# Side-chain changes in a minibinder against a Paenibacillus cytoskeletal protein

The surface this binder covers has two parts: a hydrophobic helix with its following loop, and a neighboring patch of strands and loops where charged side chains surround exposed backbone. It belongs to a polymer-forming cytoskeletal protein from Paenibacillus.

Target sequence: MAKSIDRNLNLSGLGTASGGEYRSVNIDGVGKVEGDLSCENFRVNGVATIRGSIRAAHLEVKGKMSAEGGIHAPDIQLDGDVSVYGRMTADEIHVEGLLKLRGDCEAEQFTSRGGFTINGMLNADRIDIQLYGRCRVKEIGGENIEIKKSERSLWSKLFQWLIPVFDPHLTTGLIEGDDIQLEGTKAAIVRGSRIFIGPGCIIDRAEYRTELIVHPDAKVNHRIKG

The binder has 91 residues and meets this surface with three helices.

Starting design: SNFKKDVRSWVNQFSFSKSYLVELGLSKKQQKALIKDYKKRGKEGGEETKEEIENSDKSEEEKKELLKGLKIFLKGYKQMLKDLKKAFKKQ

In silico complex, binder last:
Amino acid sequence: MAKSIDRNLNLSGLGTASGGEYRSVNIDGVGKVEGDLSCENFRVNGVATIRGSIRAAHLEVKGKMSAEGGIHAPDIQLDGDVSVYGRMTADEIHVEGLLKLRGDCEAEQFTSRGGFTINGMLNADRIDIQLYGRCRVKEIGGENIEIKKSERSLWSKLFQWLIPVFDPHLTTGLIEGDDIQLEGTKAAIVRGSRIFIGPGCIIDRAEYRTELIVHPDAKVNHRIKG
Amino acid sequence: SNFKKDVRSWVNQFSFSKSYLVELGLSKKQQKALIKDYKKRGKEGGEETKEEIENSDKSEEEKKELLKGLKIFLKGYKQMLKDLKKAFKKQ
């Protein structure tokens, strides 16, 4: 019981607090935290500015947040407009909004139904990206990598009618993995064992060990078995 | 649920679209023309989508749910256009 932390940080409305060690951190409204945070549960429902790094078991952001340091938690769920200036590490990361990450991202599973800019590497064993916005990352590494256009639906058809100039896609320098399935992706190099290059892809060089399948609507300049 | 997931997706897509349109660097004349055009697209697209739902083979309960979704979708689009107009004004 000496290891238990029994204080919570609760900010409602407009508030400011110091960093430190808490059991839970809840920001409902507009909050600022000065310094690093360590807690079990971190939750934002509103707008938060964290002037430090966050270590938690479970981190959930609904709304807007910026963190001057990194975020480290087994479970990260981002639903909103989140900026992180350091590294992001997790077991599972779910992005349902917009993520701007200045450092590297490391996880076991990365799932996105939004947009992101990662000014570094995205490394995860399993990567599942549905393209609902513009995604940019320097390099992608993993085992199973799936980047797909959003499901065709009544809503996707209407959206295209309303805003015809917007074209969700992913841009990166390198994708390296084992099993790779891509749509709507522009990459310089795609390297893997089994690679499927689907519609909307523009790839300069595909380097495959076992299998390469290229959809007729995709462009691959160089195909190298190695 | 599927409905909550859809609404979240629409909000995100509208946000991404607004950012993209701001980044285009349109002239003041072009900005006004775009807002006028997108308002017209909202009307026409909404009416055509409503007719598509009403004329579909789906059950009456499914149609009711889709029409509710369409109303929420178009409200989000209108809000995006308001936010876009504000962003254009600040340039």

Every structure and binding outcome here is computed, and nothing has been measured.

## Step 1: F73M

F73, in binder helix 3, rests against target W155, L158, F159 and L162. F73M is expected to leave binding about as it is. Methionine loses L162 but reaches the others, probably preserving enough hydrophobic cover. F73 stays.

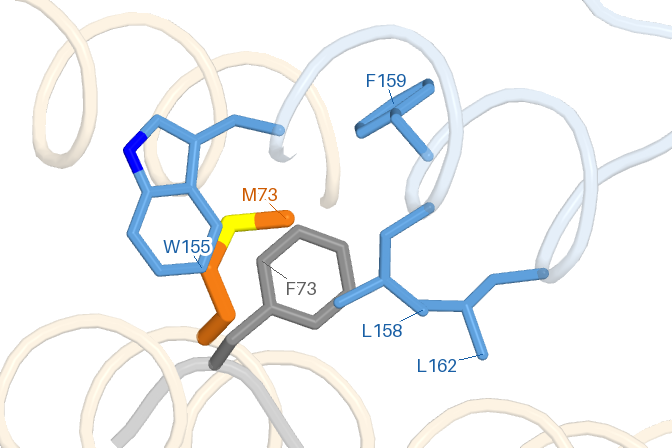
F73M beside target W155, L158, F159 and L162, with the old side chain gray, the new one orange and target residues blue. Throughout, dashed lines are the polar contacts of just the one model drawn; a bond that most other predictions lack is treated as absent in the text.

## Step 2: L70M

L70, a turn earlier in the same helix, touches target W155. The L70M variant looks like a worse binder in the prediction than the best design so far. Methionine still meets W155, so the contacts don't explain the drop.

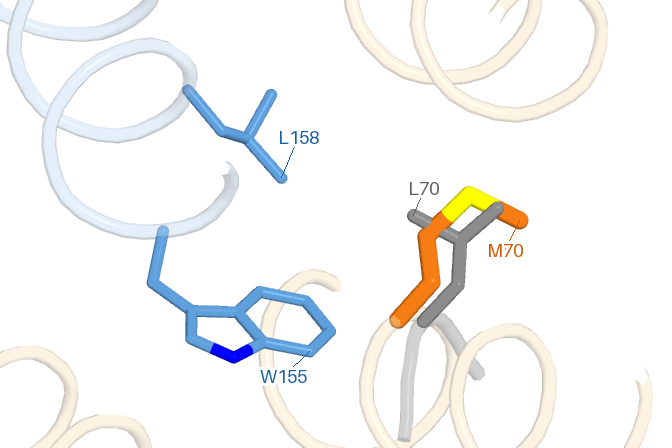
L70M with target W155 and L158.

## Step 3: R8A+Y77K

In binder helix 1, R8 forms a salt bridge with target D79, while Y77 in helix 3 lies against target L162 and I163. With R8A+Y77K, the modelled complex weakens greatly, and the binder has no reliable placement. Losing the ion pair or putting a charge against hydrophobic residues could each be responsible.

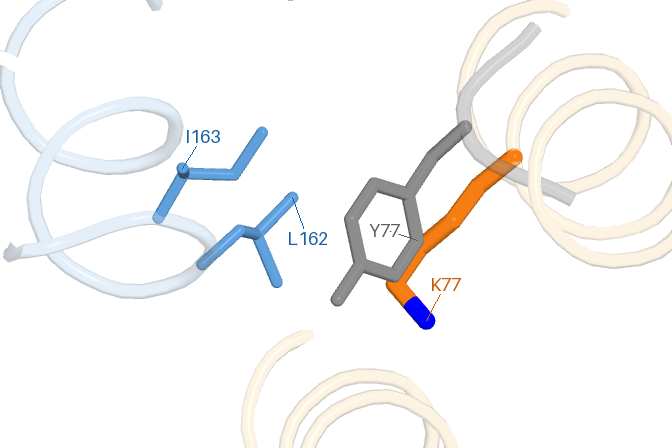
Y77K laid onto the earlier design's pose, with target L162 and I163.

## Step 4: F16L+Y77I

Binder F16, in helix 1, spans target G97, L98, G114, Y132, G133 and F166, and binder Y77 covers target L162 and I163. F16L+Y77I is expected to weaken binding severely. No dependable arrangement emerges. The smaller side chains may leave gaps, but their effects can't be separated.

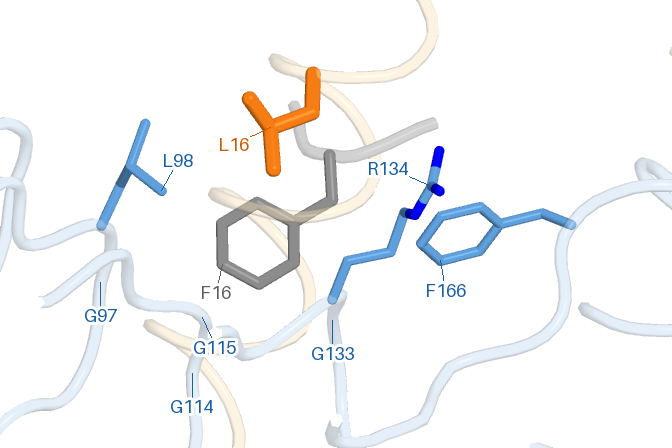
F16L laid onto the earlier design's pose, with target residues including G97, L98 and F166.

## Step 5: W10I

W10, in binder helix 1, leans on target W155. The W10I variant looks like a far worse binder than the best design so far, and its predicted position is uncertain. Isoleucine's short, branched shape may fit poorly where the flat ring sits.

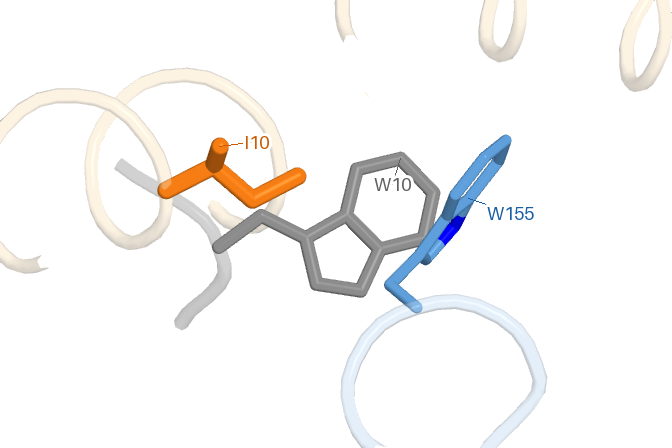
W10I with target W155.

## Step 6: F14M

Binder F14, a turn further along, touches target F159. After F14M, the computed complex holds about as before. Methionine keeps that contact, suggesting that a ring is optional here. Binder D6 adds hydrogen bonds to target Y132 and S153 without evident benefit, and F14 stays.

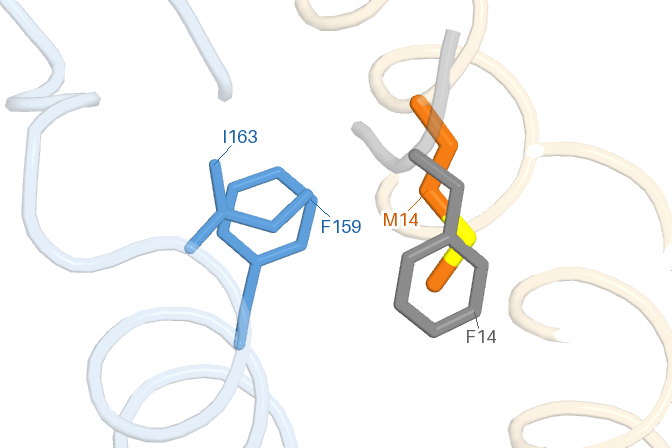
F14M with target F159 and I163.

## Step 7: W10L

This change puts leucine in place of binder W10, next to target W155. W10L is expected to weaken binding sharply, and again the binder can't be placed reliably. Leucine suits helices, so the trouble it shares with isoleucine is more likely shape than helix stability.

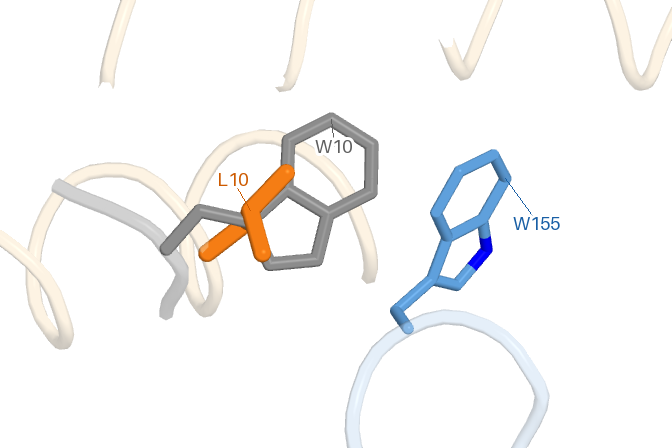
W10L with target W155.

## Step 8: Q13V

Q13, in binder helix 1, sits against target Y132 and F159. In the prediction, the Q13V variant looks neither better nor worse than the best design so far. Valine keeps both neighbors and adds target F166, so these aromatics seem to tolerate a small hydrophobe. The starting design remains the reference.

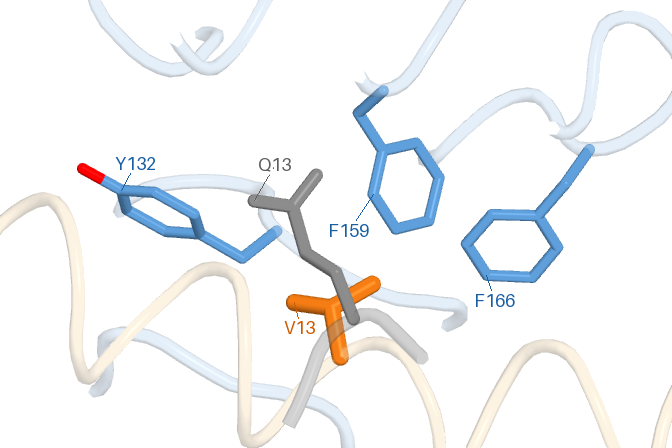
Q13V with target Y132, F159 and F166.

## Step 9: S9I

S9, in binder helix 1, only grazes target R113 and Y132. Owing to S9I, the predicted complex strengthens. Isoleucine settles against both, probably burying the tyrosine ring and the hydrocarbon stem of the arginine better than serine can. S9I is carried forward.

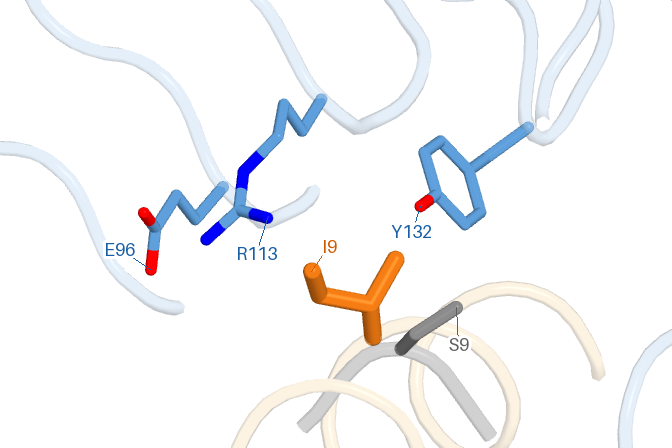
S9I with target E96, R113 and Y132.

## Step 10: V7M

V7, also in binder helix 1, contacts target W155. Added to the S9I design, V7M is expected to weaken binding. Methionine still touches W155, and binder Y77 and M80 gain contact with target I163, so the contacts offer no clear cause. The variant is set aside.

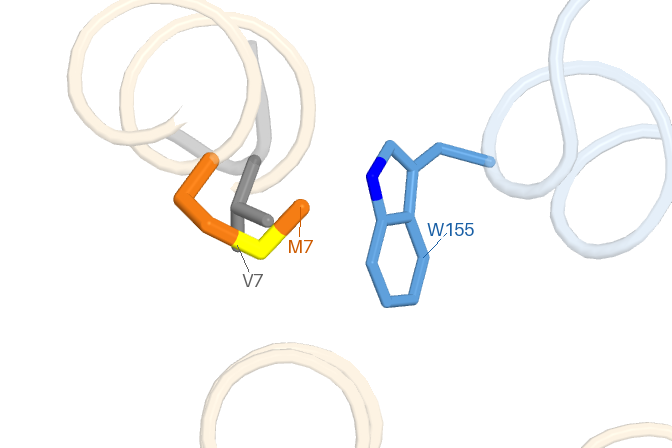
V7M with target W155.

## Step 11: R41Y

R41, in binder helix 2, hydrogen-bonds to the backbone of target W161 and lies along L162 and P164. The R41Y variant is predicted to be a much worse binder than the best design so far. Tyrosine merely brushes W161 and L162, the hydrogen bonding disappears, and binder T49 loses target L158. A rigid ring apparently can't replace arginine's long, flexible reach to the end of the target helix.

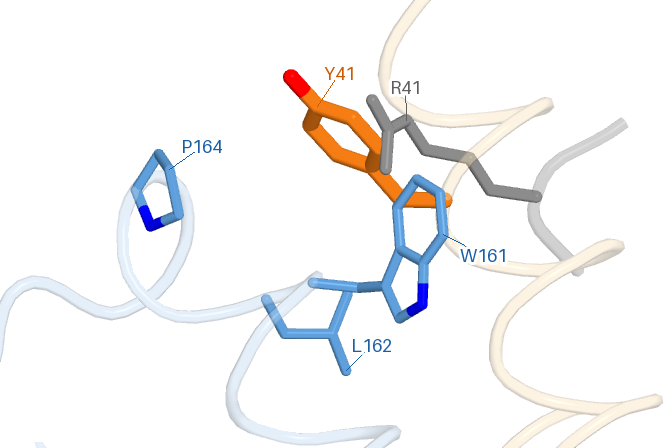
R41Y with target W161, L162 and P164.

## Step 12: R41V+L66H

Binder R41 holds the backbone of target W161, while L66, in binder helix 3, skims target L154 and W155. With R41V+L66H, the modelled complex weakens drastically and has no trustworthy geometry. Valine can't make arginine's side-chain hydrogen bond, which fits the previous step, though a polar histidine near the hydrophobic helix may also contribute.

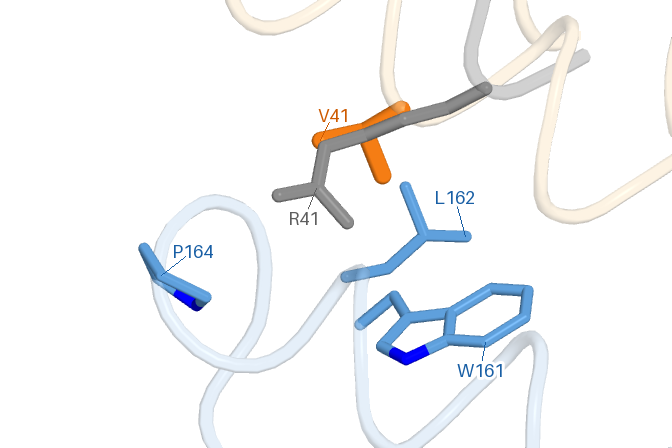
R41V with target W161, L162 and P164.

## Step 13: Q13L+F73R

Binder Q13 touches target Y132 and F159, and binder F73 covers target W155, L158, F159 and L162. Q13L+F73R is expected to weaken binding greatly, with no convincing binding mode. Since position 13 tolerates valine, a buried charge at 73 is the likelier cause, but neither change is tested alone.

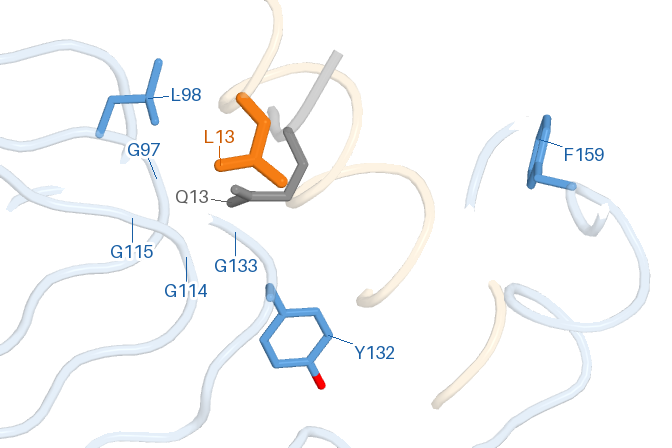
Q13L with target residues including G97, Y132 and F159.

## Step 14: S19E

S19, in binder helix 1, has no consistent contact with the target. The S19E variant looks about level with the best design so far in predicted binding. Glutamate forms a salt bridge with target K100 but also approaches target D81, so attraction and repulsion may cancel. S19 stays.

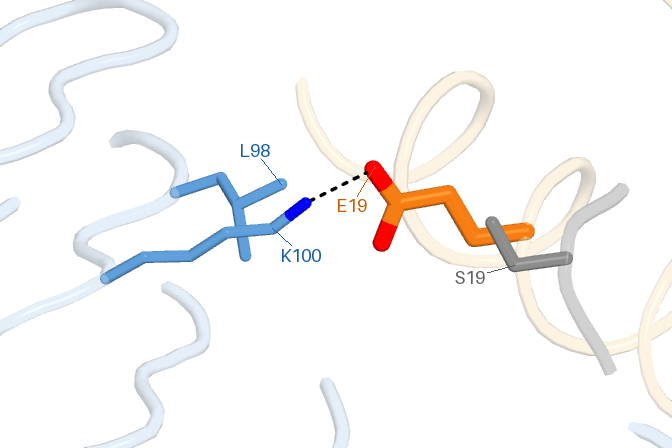
S19E with target L98 and K100.

## Step 15: F3D+V7M

Near the start of binder helix 1, F3 hardly reaches target W155, while V7 rests on it. Owing to F3D+V7M, the computed complex strengthens. D3 hydrogen-bonds to W155, and binder D3, D6 and M7 all lie against that tryptophan. D6 also gains hydrogen bonds to target Y132 and S153.

V7M alone is unfavorable in the same background, so the gain points to F3D, perhaps through its new hydrogen bond. Whether M7 helps once D3 is present is unknown. Both changes are carried forward with S9I.

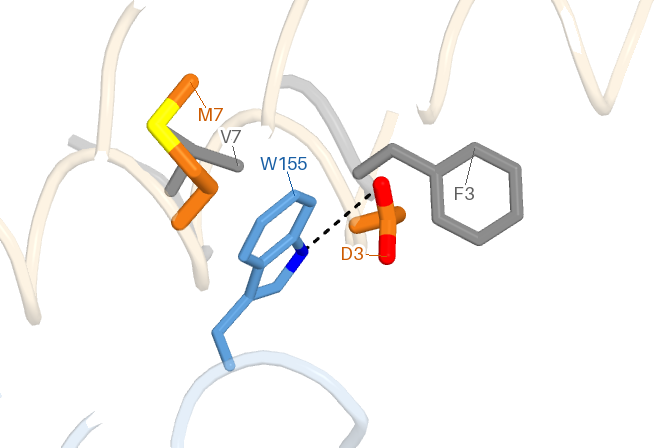
F3D+V7M with target W155.

## Step 16: I9D

Binder I9 now nestles among target E96, R113 and Y132. I9D is expected to weaken binding by a wide margin. Aspartate gains a salt bridge with R113 and a hydrogen bond to Y132, but binder K5 loses its salt bridge with E96, and binder D3 its hydrogen bond to target W155. Stripping water from a carboxylate near E96 may cost more than the new bonds repay. I9 stays.

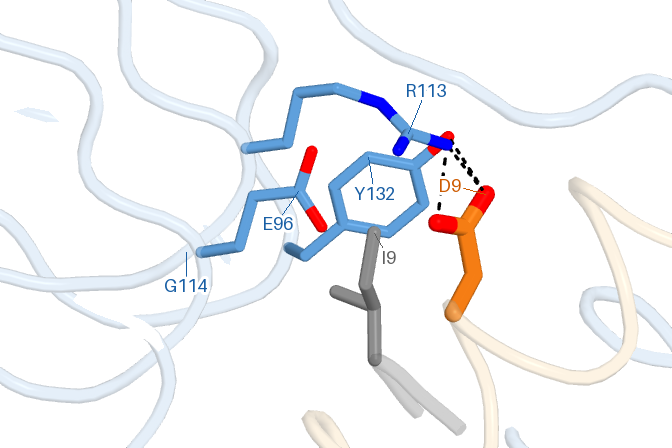
I9D with target E96, R113, G114 and Y132.

## Step 17: F16N

In the current design, binder F16 touches target L98 and F166. The F16N variant looks like a far better binder in the prediction than the best design so far. Asparagine keeps both contacts and hydrogen-bonds to the backbone of target R134. Binder Q13 also bonds to the backbone of target G97, and binder Y20 reaches F166. The smaller polar side chain probably satisfies exposed backbone and lets helix 1 seat more snugly. F16N is carried forward.

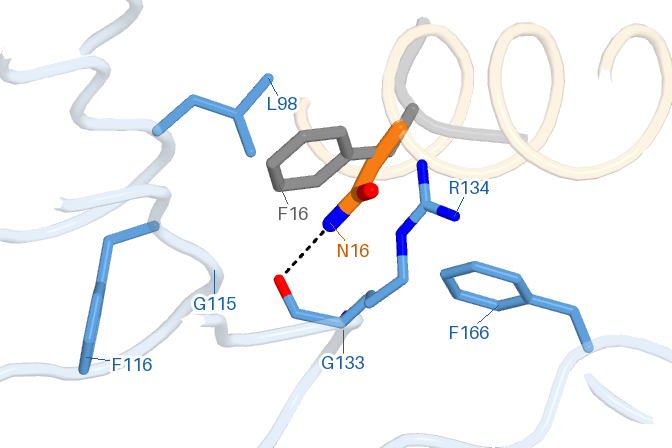
F16N with target residues including L98, R134 and F166.

## Step 18: W10Q

Binder W10 now contacts target Y132, W155, S156, F159 and P168. With W10Q, the modelled complex stays about as strong as before. Glutamine retains all but P168. Its flat, polar end may mimic tryptophan better than isoleucine or leucine does, or the changes adopted since those steps may make the position more forgiving. W10 stays.

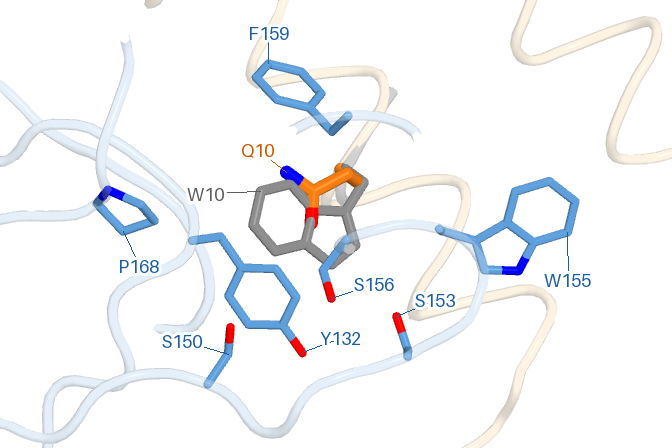
W10Q with target residues including Y132, W155, S156, F159 and P168.

## The resulting design: F3D+V7M+S9I+F16N

The best design overall comes from step 17. It has a confidently modelled interface and is predicted to bind far better than the start.

Final sequence: SNDKKDMRIWVNQFSNSKSYLVELGLSKKQQKALIKDYKKRGKEGGEETKEEIENSDKSEEEKKELLKGLKIFLKGYKQMLKDLKKAFKKQ

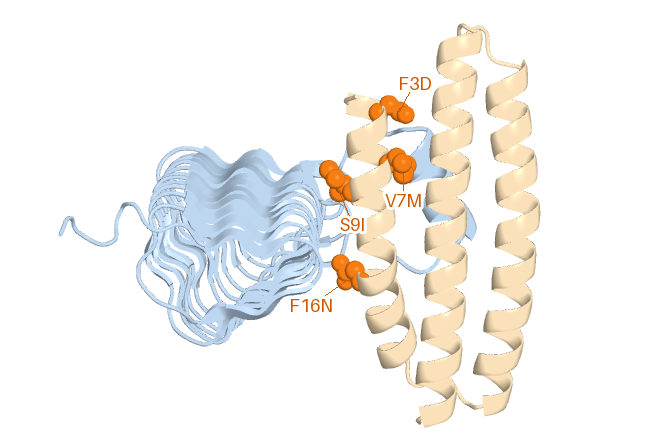
The whole final complex, with the target pale blue, the binder pale orange and the side chains changed by F3D+V7M+S9I+F16N as orange spheres.

## What this target wants from a binder

The predictions favor hydrophobic cover over target W155, L158, F159, L162 and I163, supplied by binder W10, F14, L70, F73 and Y77. Methionine is tolerated at 14 and 73, but unfavorable at 70 and, by itself, at 7. At the ends of the target helix, they favor hydrogen bonds from binder D3 to target W155 and from binder R41 to the backbone of target W161.

On the strand-and-loop patch, they favor a hydrophobic isoleucine at binder position 9, against target R113 and Y132, and a small polar asparagine at 16, bonding to the backbone of target R134.

They argue against aspartate at binder position 9, tyrosine at 41, and isoleucine or leucine at 10, although glutamine is tolerated at 10 in the final design. Positive charges at 73 and 77, facing the hydrophobic surface, also look worth avoiding, though that evidence comes only from paired changes.